# Questions and Answers on a Minibinder for a UspA Domain-Containing Protein

The target is a UspA domain-containing protein from an unclassified member of the Acidobacteriota, and the sequence used may be one domain of it. Every structure and every effect described here is computed, worked out by comparing predicted interfaces, and none of it is measured.

Target sequence: MKVLLAIDDSIFSEAAIRMLVAQNQPGKVTVRVLHVVEPLETPYYPDLTPPYPISLNDIRKKRMNAGRELAARAAETVRAAGYKVESAVRLGHVRTTVVDAAIQWHADLIVVGSHGRKGVKRILLGSVSDYVARHAPCSVQIVRVRKR

The starting design is a 91-residue minibinder with three strands followed by two helices.

Starting binder sequence: MKKKYTIEYDMGKAVIGGKLYFVVRIYIYEDGEDKEVIHIIKAKNPKELIKKFLERFKRFIEELAKESSNPEKLYKSYKIALKKLEKFLKQ

Computed backbone of the complex, before any changes:
Amino acid sequence: MKVLLAIDDSIFSEAAIRMLVAQNQPGKVTVRVLHVVEPLETPYYPDLTPPYPISLNDIRKKRMNAGRELAARAAETVRAAGYKVESAVRLGHVRTTVVDAAIQWHADLIVVGSHGRKGVKRILLGSVSDYVARHAPCSVQIVRVRKR
Amino acid sequence: MKKKYTIEYDMGKAVIGGKLYFVVRIYIYEDGEDKEVIHIIKAKNPKELIKKFLERFKRFIEELAKESSNPEKLYKSYKIALKKLEKFLKQ
């Protein structure tokens, strides 16, 4: 069984990792840990002039490197539990990139955390998890952290 | 150490990429924890959906039952969900 684990640096992703490790058997599952870095968009503001040069390439490199480290740490956690695992970082819009990656890899299951980041006080599903739940052609598992 | 779980179910159909899918959603709440798990099982036909439900969700219920204060309630909830799923798929 092929499991795509989509992560960010949130408590929801940490919960998703723990749930994946607890529920599965290492010899029967191959895991791919995916982190998606969103592209930087320069808004068009004809009345604004930046006060200094902005190196978007340096910022992009920093974000990609941070994403690789995040995915590698998550993959090491999964590997330490005995699973066959690999990590990947992609540049793109998070929700569509997750679904596309699952299709391309022929994933049987997508595992995501809800809310992705520090979210609002009360929310049923985050934008990414809702989109993945509705548009992925494979099964989906969502791990939510509820208010105590 | 023993945990209390509440399980809810939701069943429907969805069109994804122009193809019809049968969907069951399983909501699992752990009492006293700010945590919820949602299993969304998708299949192209009713027989495949029941097969995936039996294979994936039964294993999950068995793992929860090891930690549950009332494992018989979990198995009862599973059996009820299976009956509801079978009725949904006959319509």
């Amino acid at each position: 069984m092929k499991v795509l684990l989509a992560i960010d640096d949130s408590i929801f992703s940490e919960a998703a990792i723990r749930m994946l490790v607890a529920q599965n058997q290492p010899g029967k599952v191959t895991v791919r840990v995916l982190h998606v870095v969103e592209p930087l968009e320069t808004p068009y503001y004809p009345d604004l002039t930046p006060p200094y040069p902005i190196s978007l390439n340096d910022i992009r490199k920093k974000r990609m490197n941070a994403g690789r480290e995040l995915a590698a740490r998550a993959a090491e956690t999964v590997r330490a539990a005995g699973y066959k695992v690999e990590s990947a970082v992609r540049l793109g819009h998070v929700r569509t990139t997750v679904v596309d990656a699952a299709i391309q890899w022929h994933a049987d299951l997508i595992v995501v955390g809800s809310h992705g980041r520090k979210g609002v006080k009360r929310i049923l599903l985050g934008s990414v998890s809702d989109y993945v739940a509705r548009h992925a052609p494979c099964s989906v598992q969502i791990v939510r952290v509820r208010k105590r | 150490m023993k945990k209390k779980y509440t399980i809810e179910y939701d069943m429907g159909k969805a069109v994804i990429g122009g193809k019809l899918y049968f969907v069951v959603r399983i909501y699992i709440y752990e009492d006293g924890e700010d945590k919820e798990v949602i299993h969304i099982i998708k299949a192209k036909n009713p027989k495949e959906l029941i097969k995936k439900f039996l294979e994936r969700f039964k294993r999950f219920i068995e793992e929860l039952a090891k930690e549950s204060s009332n494992p018989e309630k979990l198995y009862k909830s599973y059996k009820i969900a299976l009956k509801k799923l079978e009725k949904f798929l006959k319509q």

In the predicted complex, the binder's third strand lies along a target strand, and the backbones of Asp34, Glu36, Ile38 and Ile40 pair with target Arg146, Arg144, Ile142 and Val140. At the end of that strand, binder Lys42 reaches the target loop around Ala136 and Cys138. Binder helix 1 rests Phe60 on target Met19 and Gln23, while Ile16 and Tyr21 cover the turn at target His135 to Pro137. Each candidate below changes the best design so far, called the reference.

1. Q: Is this binder improved by Glu33Val, Glu36Lys and Arg56Asn, made together? Glu33 sits in the loop before strand 3 and only grazes target Arg148. Glu36, on strand 3, pairs with target Arg144 through its backbone and forms a salt bridge with it. Arg56, on helix 1, lies against target Met1.
A: It appears not; predicted binding is much worse, and the reference stays. The model no longer settles on a placement for this candidate, so there are no new contacts to read. A likely contributor is charge, since Glu36Lys puts a positive side chain where a negative one met an arginine. The three swaps came together, so none can be blamed alone.

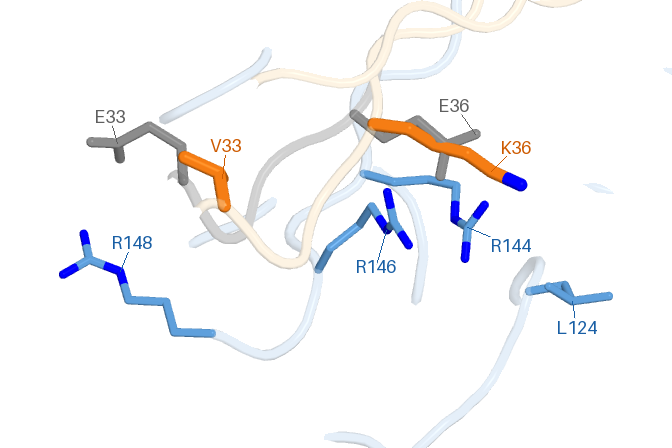
Glu33Val and Glu36Lys, with the variant laid onto the earlier design's pose; old side chains are gray, new ones orange, and target residues, including Arg144, Arg146 and Arg148, blue. Each close-up shows one of several predicted models, with close polar atoms joined by dashes; the discussion ignores those that don't recur across predictions.

2. Q: Would Lys35Val be a gain or a loss for binding to the target? Lys35 is on strand 3, where it lightly touches target Met19, Arg144, Val145 and Arg146.
A: A gain, and a large one by prediction; Lys35Val is carried forward into a new reference. Val35 makes only light contact with target Arg144, so new packing does not account for the result. The likelier reason is relief of repulsion, because a positive lysine no longer sits near two target arginines.

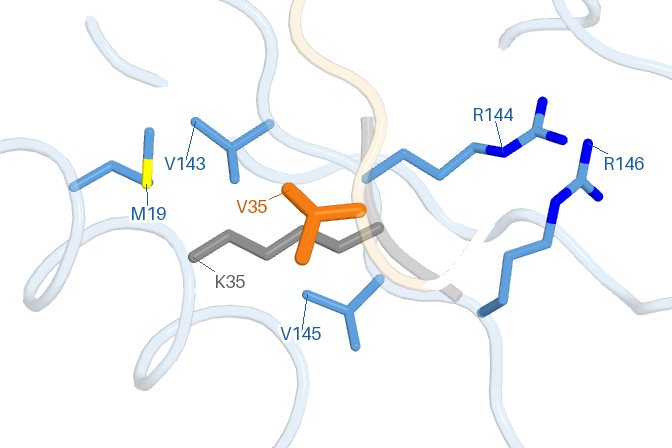
Lys35Val, shown with target Met19, Val143, Arg144, Val145 and Arg146.

3. Q: Report the expected binding outcome of Tyr29Ile relative to the running best. Tyr29, on strand 2, packs against target Arg122 and hydrogen-bonds to it.
A: Likely comparable to the reference, which stays as it was. Ile29 has no lasting contact with the target. Elsewhere, binder Glu30 gains a salt bridge with target Arg146 and Asp34 gains one with Arg144, while Asp34 gives up its backbone pairing with Arg146. These new charge pairs may offset what the tyrosine gave.

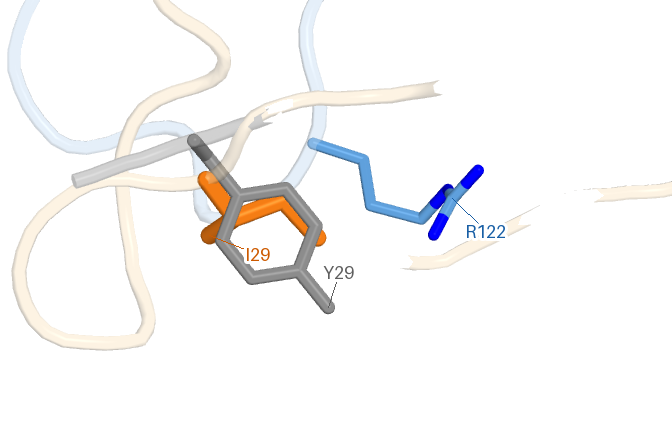
Tyr29Ile, shown with target Arg122.

4. Q: Is this binder improved by Glu8Trp? Glu8, on strand 1, forms a salt bridge with target Arg122.
A: It appears not; predicted binding worsens, and the swap is dropped. Trp8 finds no lasting partner on the target, and the salt bridge between binder Glu36 and target Arg144 disappears as well. The likely reason is that tryptophan, though large, carries no charge to answer an arginine.

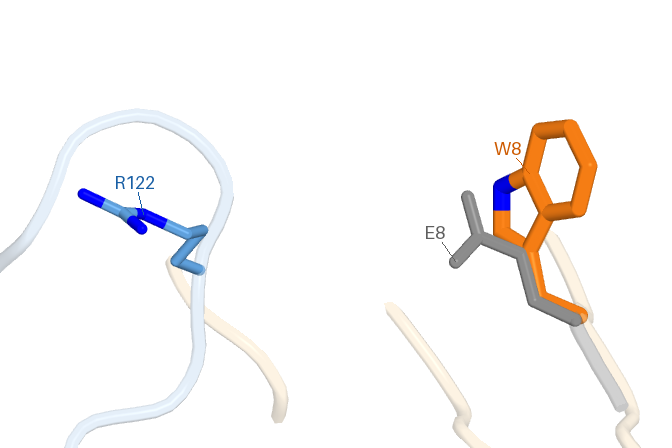
Glu8Trp, shown with target Arg122.

5. Q: Would Arg56Tyr be a gain or a loss for binding to the target? In the current reference, Arg56 on helix 1 hydrogen-bonds to target Ser139.
A: A loss, and a large one by prediction; the reference keeps Arg56. Tyr56 makes no lasting contact, and binder Ile40 also stops packing on target Val140. Losing the arginine's hydrogen bond probably contributes, though one such bond may not explain so large a drop.

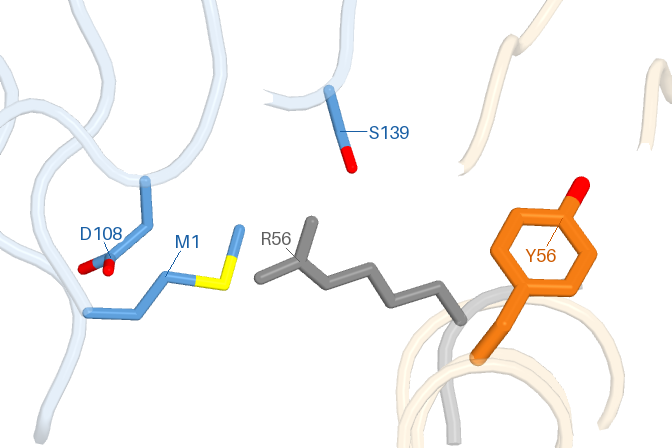
Arg56Tyr, shown with target Met1, Asp108 and Ser139.

6. Q: Report the expected binding outcome of Lys42Asn relative to the running best. Lys42 ends strand 3. Its side chain hydrogen-bonds to the backbone of target Ala133 and Ala136 and packs on Cys138, while its own backbone bonds to Ser139.
A: Likely impaired relative to the reference, which is kept. Asn42 still bonds to the backbone of Ala136, now also to that of Cys138, and holds on to Ser139, but it loses Ala133. The whole pose shifts, and binder Ile16, Tyr21 and Ile40 lose their packing on target His135, Pro137 and Val140. Asparagine is probably too short to span the same stretch of loop.

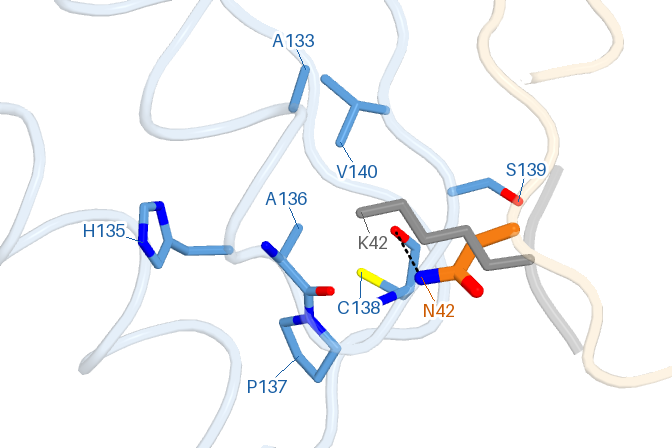
Lys42Asn, shown with the target loop from Ala133 to Cys138, plus Ser139 and Val140.

7. Q: Is this binder improved by Glu33Asn? Glu33, in the loop before strand 3, lightly touches target Arg146.
A: It appears not; the prediction is essentially unchanged, and the reference stands. Asn33 makes no lasting contact. The glutamate was doing little here, so there was probably little to lose.

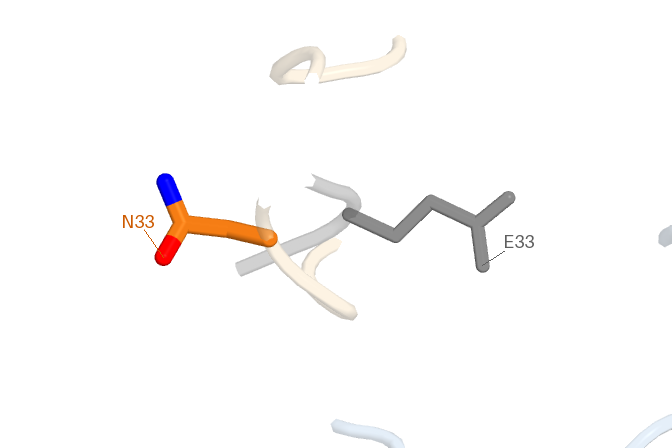
Glu33Asn, with the old binder laid onto the new pose; no target residue is close enough to be drawn.

8. Q: Would Glu36Leu be a gain or a loss for binding to the target? In the reference, Glu36 pairs with target Arg144 through its backbone, and its side chain forms salt bridges with both Arg144 and Arg146.
A: A gain, by prediction, and Glu36Leu joins the reference. Leu36 keeps the backbone pairing and now packs on target Met19. Both of its salt bridges are gone, but binder Asp34 picks up one with Arg146. The likely reason is that an oily side chain suits methionine better than a charged one does.

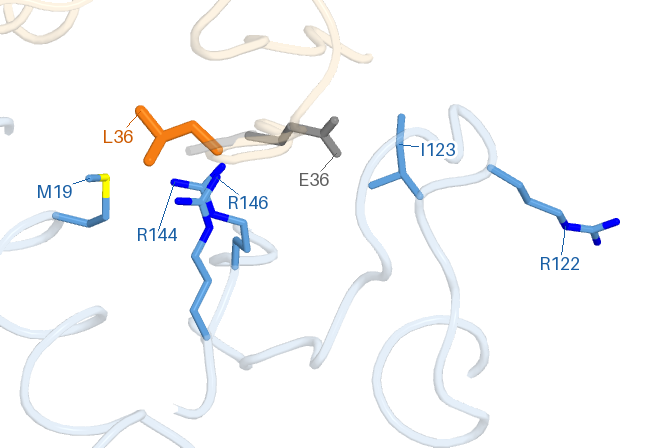
Glu36Leu, shown with target Met19, Arg122, Ile123, Arg144 and Arg146.

9. Q: Report the expected binding outcome of Lys90His relative to the running best. Lys90 is near the end of helix 2 and has no lasting contact with the target.
A: Likely comparable to the reference, which is unchanged. His90 touches nothing on the target either. The position appears to lie outside the interface, which would explain why the swap matters so little.

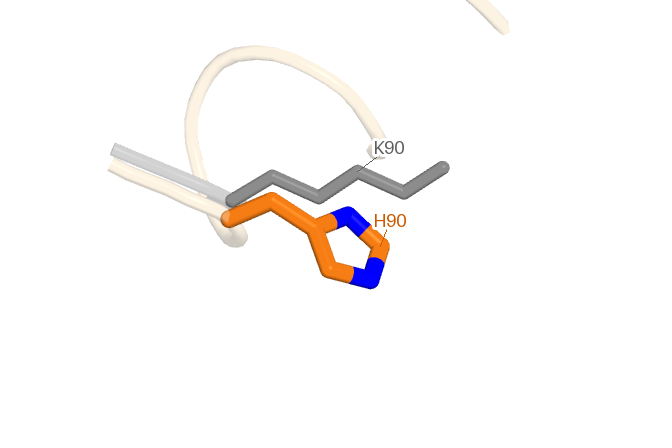
Lys90His; no target residue is close enough to be drawn.

10. Q: Is this binder improved by His39Arg? His39, on strand 3, packs on target Gln141.
A: It appears not; predicted binding is much worse, and His39 stays. Arg39 only skims target Met1, Gln23, Leu109, Val140 and Gln141. The backbone bond from binder Lys42 to Ser139 is lost, as is the packing of Arg59 on Gln23. A long, charged side chain probably fits poorly among neighbors that carry no opposite charge.

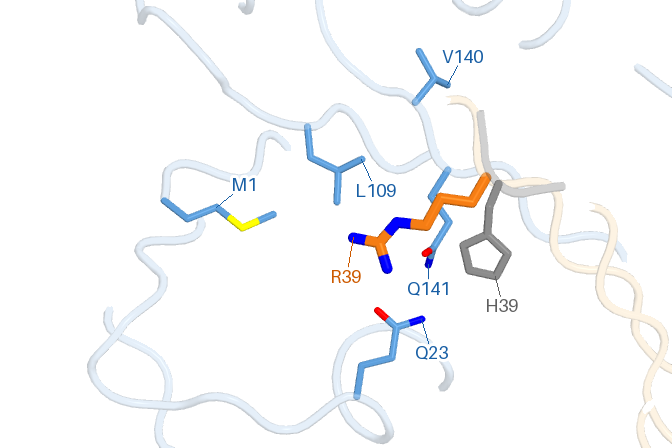
His39Arg, shown with target Met1, Gln23, Leu109, Val140 and Gln141.

11. Q: Would Val37Ile, Phe60Thr and Glu63Gln, made together, be a gain or a loss for binding to the target? Val37, on strand 3, packs on target Met19 and Val143. On helix 1, Phe60 packs on Met19 and Gln23, and Glu63 packs on Ala22.
A: A gain, by prediction, and all three swaps enter the reference. Ile37 packs on Met19 and Gln141, Thr60 hydrogen-bonds to Gln23, and Gln63 stays against Ala22. Farther off, binder Glu8 now forms a salt bridge with target Lys118, and Tyr29 packs on Lys118 and Ile123. Thr60 plausibly helps by offering a polar group to a polar glutamine, but nothing separates the three swaps, so the credit is shared.

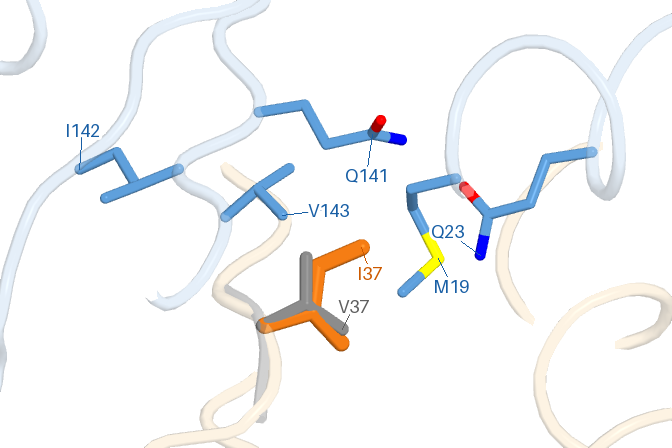
Val37Ile, shown with target Met19, Gln23, Gln141, Ile142 and Val143.

12. Q: Report the expected binding outcome of Ile41Glu relative to the running best. Ile41, on strand 3, only brushes target Ser139.
A: Likely impaired relative to the reference, which keeps Ile41. Glu41 actually gains a hydrogen bond to Ser139, while binder Glu33, Asp34 and Ile38 lose packing on target Lys118, Arg144 and Ile142. Why the balance falls this way is not clear from the contacts.

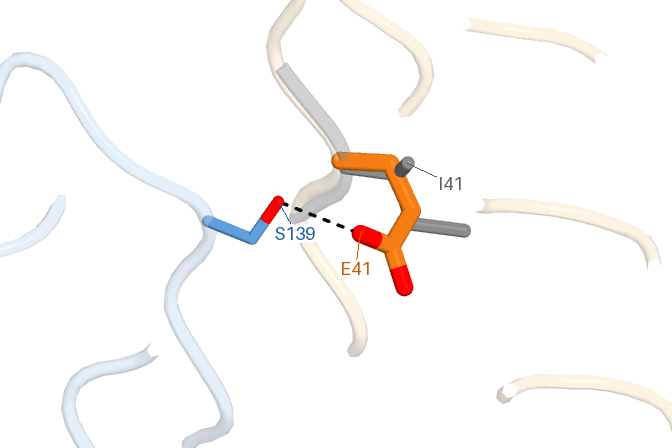
Ile41Glu, shown with target Ser139.

13. Q: Is this binder improved by His39Arg, Lys42Asn and Arg59Asn, made together? His39 now hydrogen-bonds to target Gln141 as well as packing on it. Lys42 holds the backbone of Ala133 and Ala136, packs on Cys138, and bonds to Ser139 through its own backbone. Arg59, on helix 1, packs on Gln23 and Gln25.
A: It appears not; predicted binding is much worse, and the reference stays. No dependable placement emerges, so new contacts cannot be described. The first two swaps each looked harmful alone in earlier references, which fits this result, but the share due to Arg59Asn is unknown.

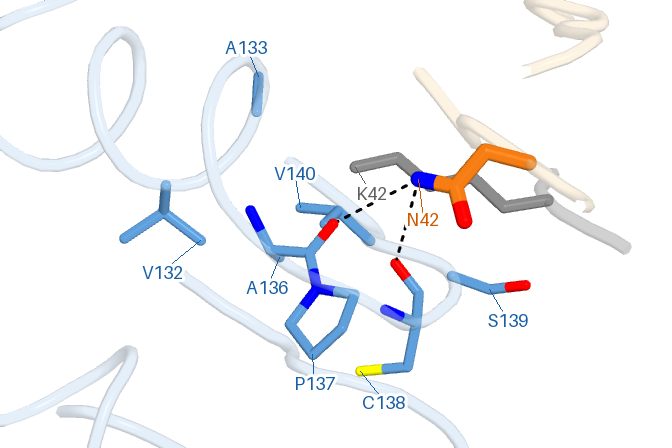
Lys42Asn, shown with target Val132, Ala133, Ala136, Pro137, Cys138, Ser139 and Val140.

14. Q: Would His39Arg, now on its own in the current reference, be a gain or a loss for binding to the target? His39 both packs on target Gln141 and hydrogen-bonds to it.
A: A loss, again a large one by prediction, and His39 is retained. Arg39 keeps the hydrogen bond to Gln141 but not the packing. Across the interface, binder Glu8 loses its salt bridge with Lys118, and Tyr29 leaves Lys118 and Ile123. As before, arginine's length and charge probably suit this spot poorly, even with the hydrogen bond kept.

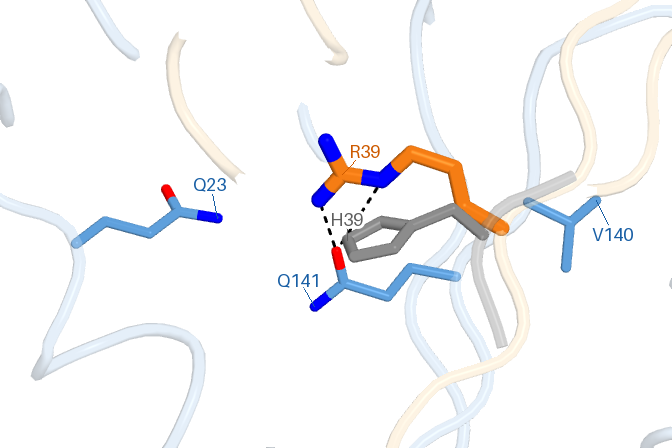
His39Arg, shown with target Gln23, Val140 and Gln141.

15. Q: Report the expected binding outcome of Glu8Ser relative to the running best. Glu8, on strand 1, forms a salt bridge with target Lys118.
A: Likely impaired relative to the reference, and by a wide margin, so Glu8 stays. Ser8 has no lasting contact. Binder Tyr27 and Tyr29 also come away from Ile123, and Tyr29 from Lys118, although Asp34 gains a salt bridge with Lys147. Serine is short and uncharged, so it probably cannot replace the glutamate's pull on a lysine.

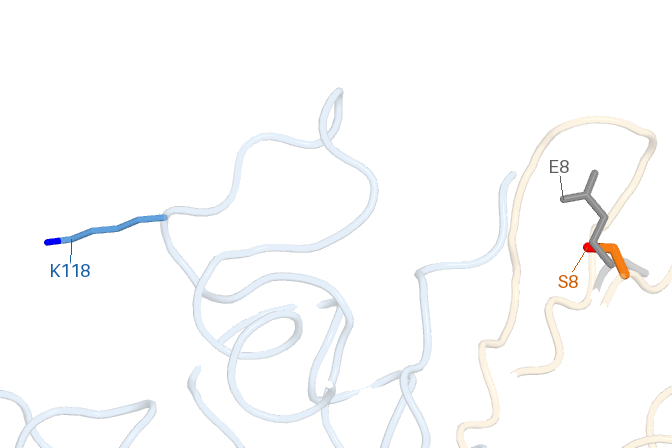
Glu8Ser, shown with target Lys118.

16. Q: Is this binder improved by Lys19Glu, Lys42Asn and Glu67Tyr, made together? Lys19, on strand 2, and Glu67, on helix 1, have no lasting target contact. Lys42 holds the loop at Ala133, Ala136 and Cys138, and its backbone bonds to Ser139.
A: It appears not; predicted binding is much worse, and nothing is carried forward. The model finds no placement it can stand behind. Lys42Asn is the only swap at a contacting position and may well contribute, but the three are not separated.

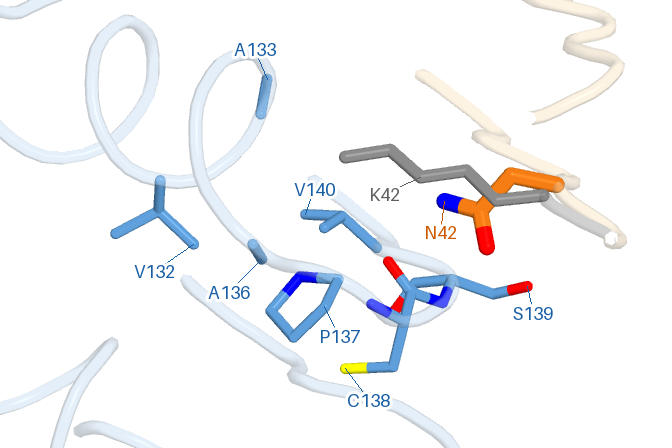
Lys42Asn, with the variant laid onto the earlier design's pose, shown with target Val132, Ala133, Ala136, Pro137, Cys138, Ser139 and Val140.

17. Q: Would Tyr21Leu, Val35Thr and Lys42Leu, made together, be a gain or a loss for binding to the target? Tyr21, on strand 2, packs on target Pro137. Val35 pairs with Gly116 through its backbone and packs on Gly116 and Arg117. Lys42 makes the same loop contacts as before.
A: A loss, and a large one by prediction; the reference stands. The predicted placement is too uncertain to yield contacts. Leucine cannot form the side-chain hydrogen bonds that Lys42 makes, which is a probable factor, but the effects of the three swaps cannot be told apart.

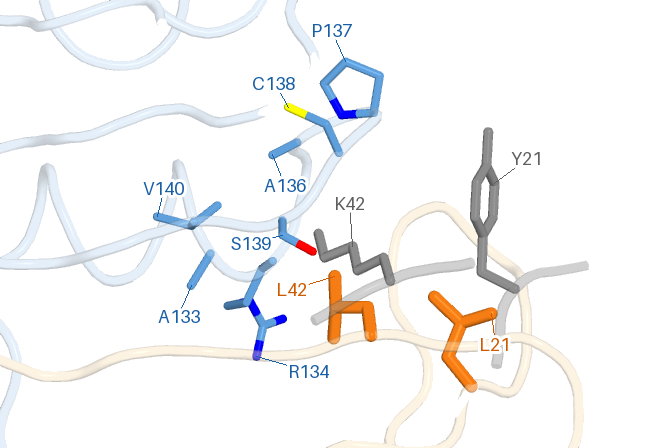
Tyr21Leu and Lys42Leu, shown with target Ala133, Arg134, Ala136, Pro137, Cys138, Ser139 and Val140.

The best design overall is therefore the reference that came out of candidate 11. It carries Lys35Val, Glu36Leu, Val37Ile, Phe60Thr and Glu63Gln, and it is predicted to bind far better than the starting design.

Final binder sequence: MKKKYTIEYDMGKAVIGGKLYFVVRIYIYEDGEDVLIIHIIKAKNPKELIKKFLERFKRTIEQLAKESSNPEKLYKSYKIALKKLEKFLKQ

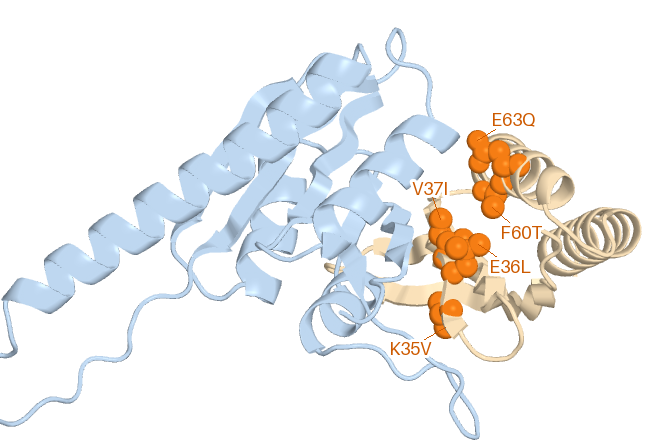
The whole final complex, with the target in pale blue, the binder in pale orange, and the side chains that differ from the start as orange spheres.

**What does this target want from a binder?** The predictions favor a strand laid along target residues Val140 to Arg144, with side chains matched to each neighbor. At position 35, a small nonpolar valine is favored over lysine, probably because target arginines lie close by. At 36, leucine facing Met19 is favored over glutamate, provided that acids nearby, such as Asp34 and Glu30, still answer Arg144 and Arg146. Position 39 favors histidine against Gln141, and arginine is predicted to be costly there in both references where it was tried alone. Position 41 favors isoleucine over glutamate.

At position 42, a long side chain that can hydrogen-bond to the loop backbone is favored. Asparagine looks harmful alone, and the mixed candidates with asparagine or leucine there also fare badly. Position 8 wants an acid facing the target's basic residues, since neither tryptophan nor serine replaces it. On helix 1, Arg56 is favored over tyrosine, while Thr60 and Gln63 sit well beside Gln23 and Ala22, though their benefit was only seen together with Ile37.

Positions 33 and 90 tolerated the single swaps tried. So did position 29, but that was before Tyr29 packed on Lys118 and Ile123, so its tolerance may not hold in the final design. The main things to avoid are added positive charge beside the target's arginines, and the loss of the contacts made by Glu8, His39 and Lys42.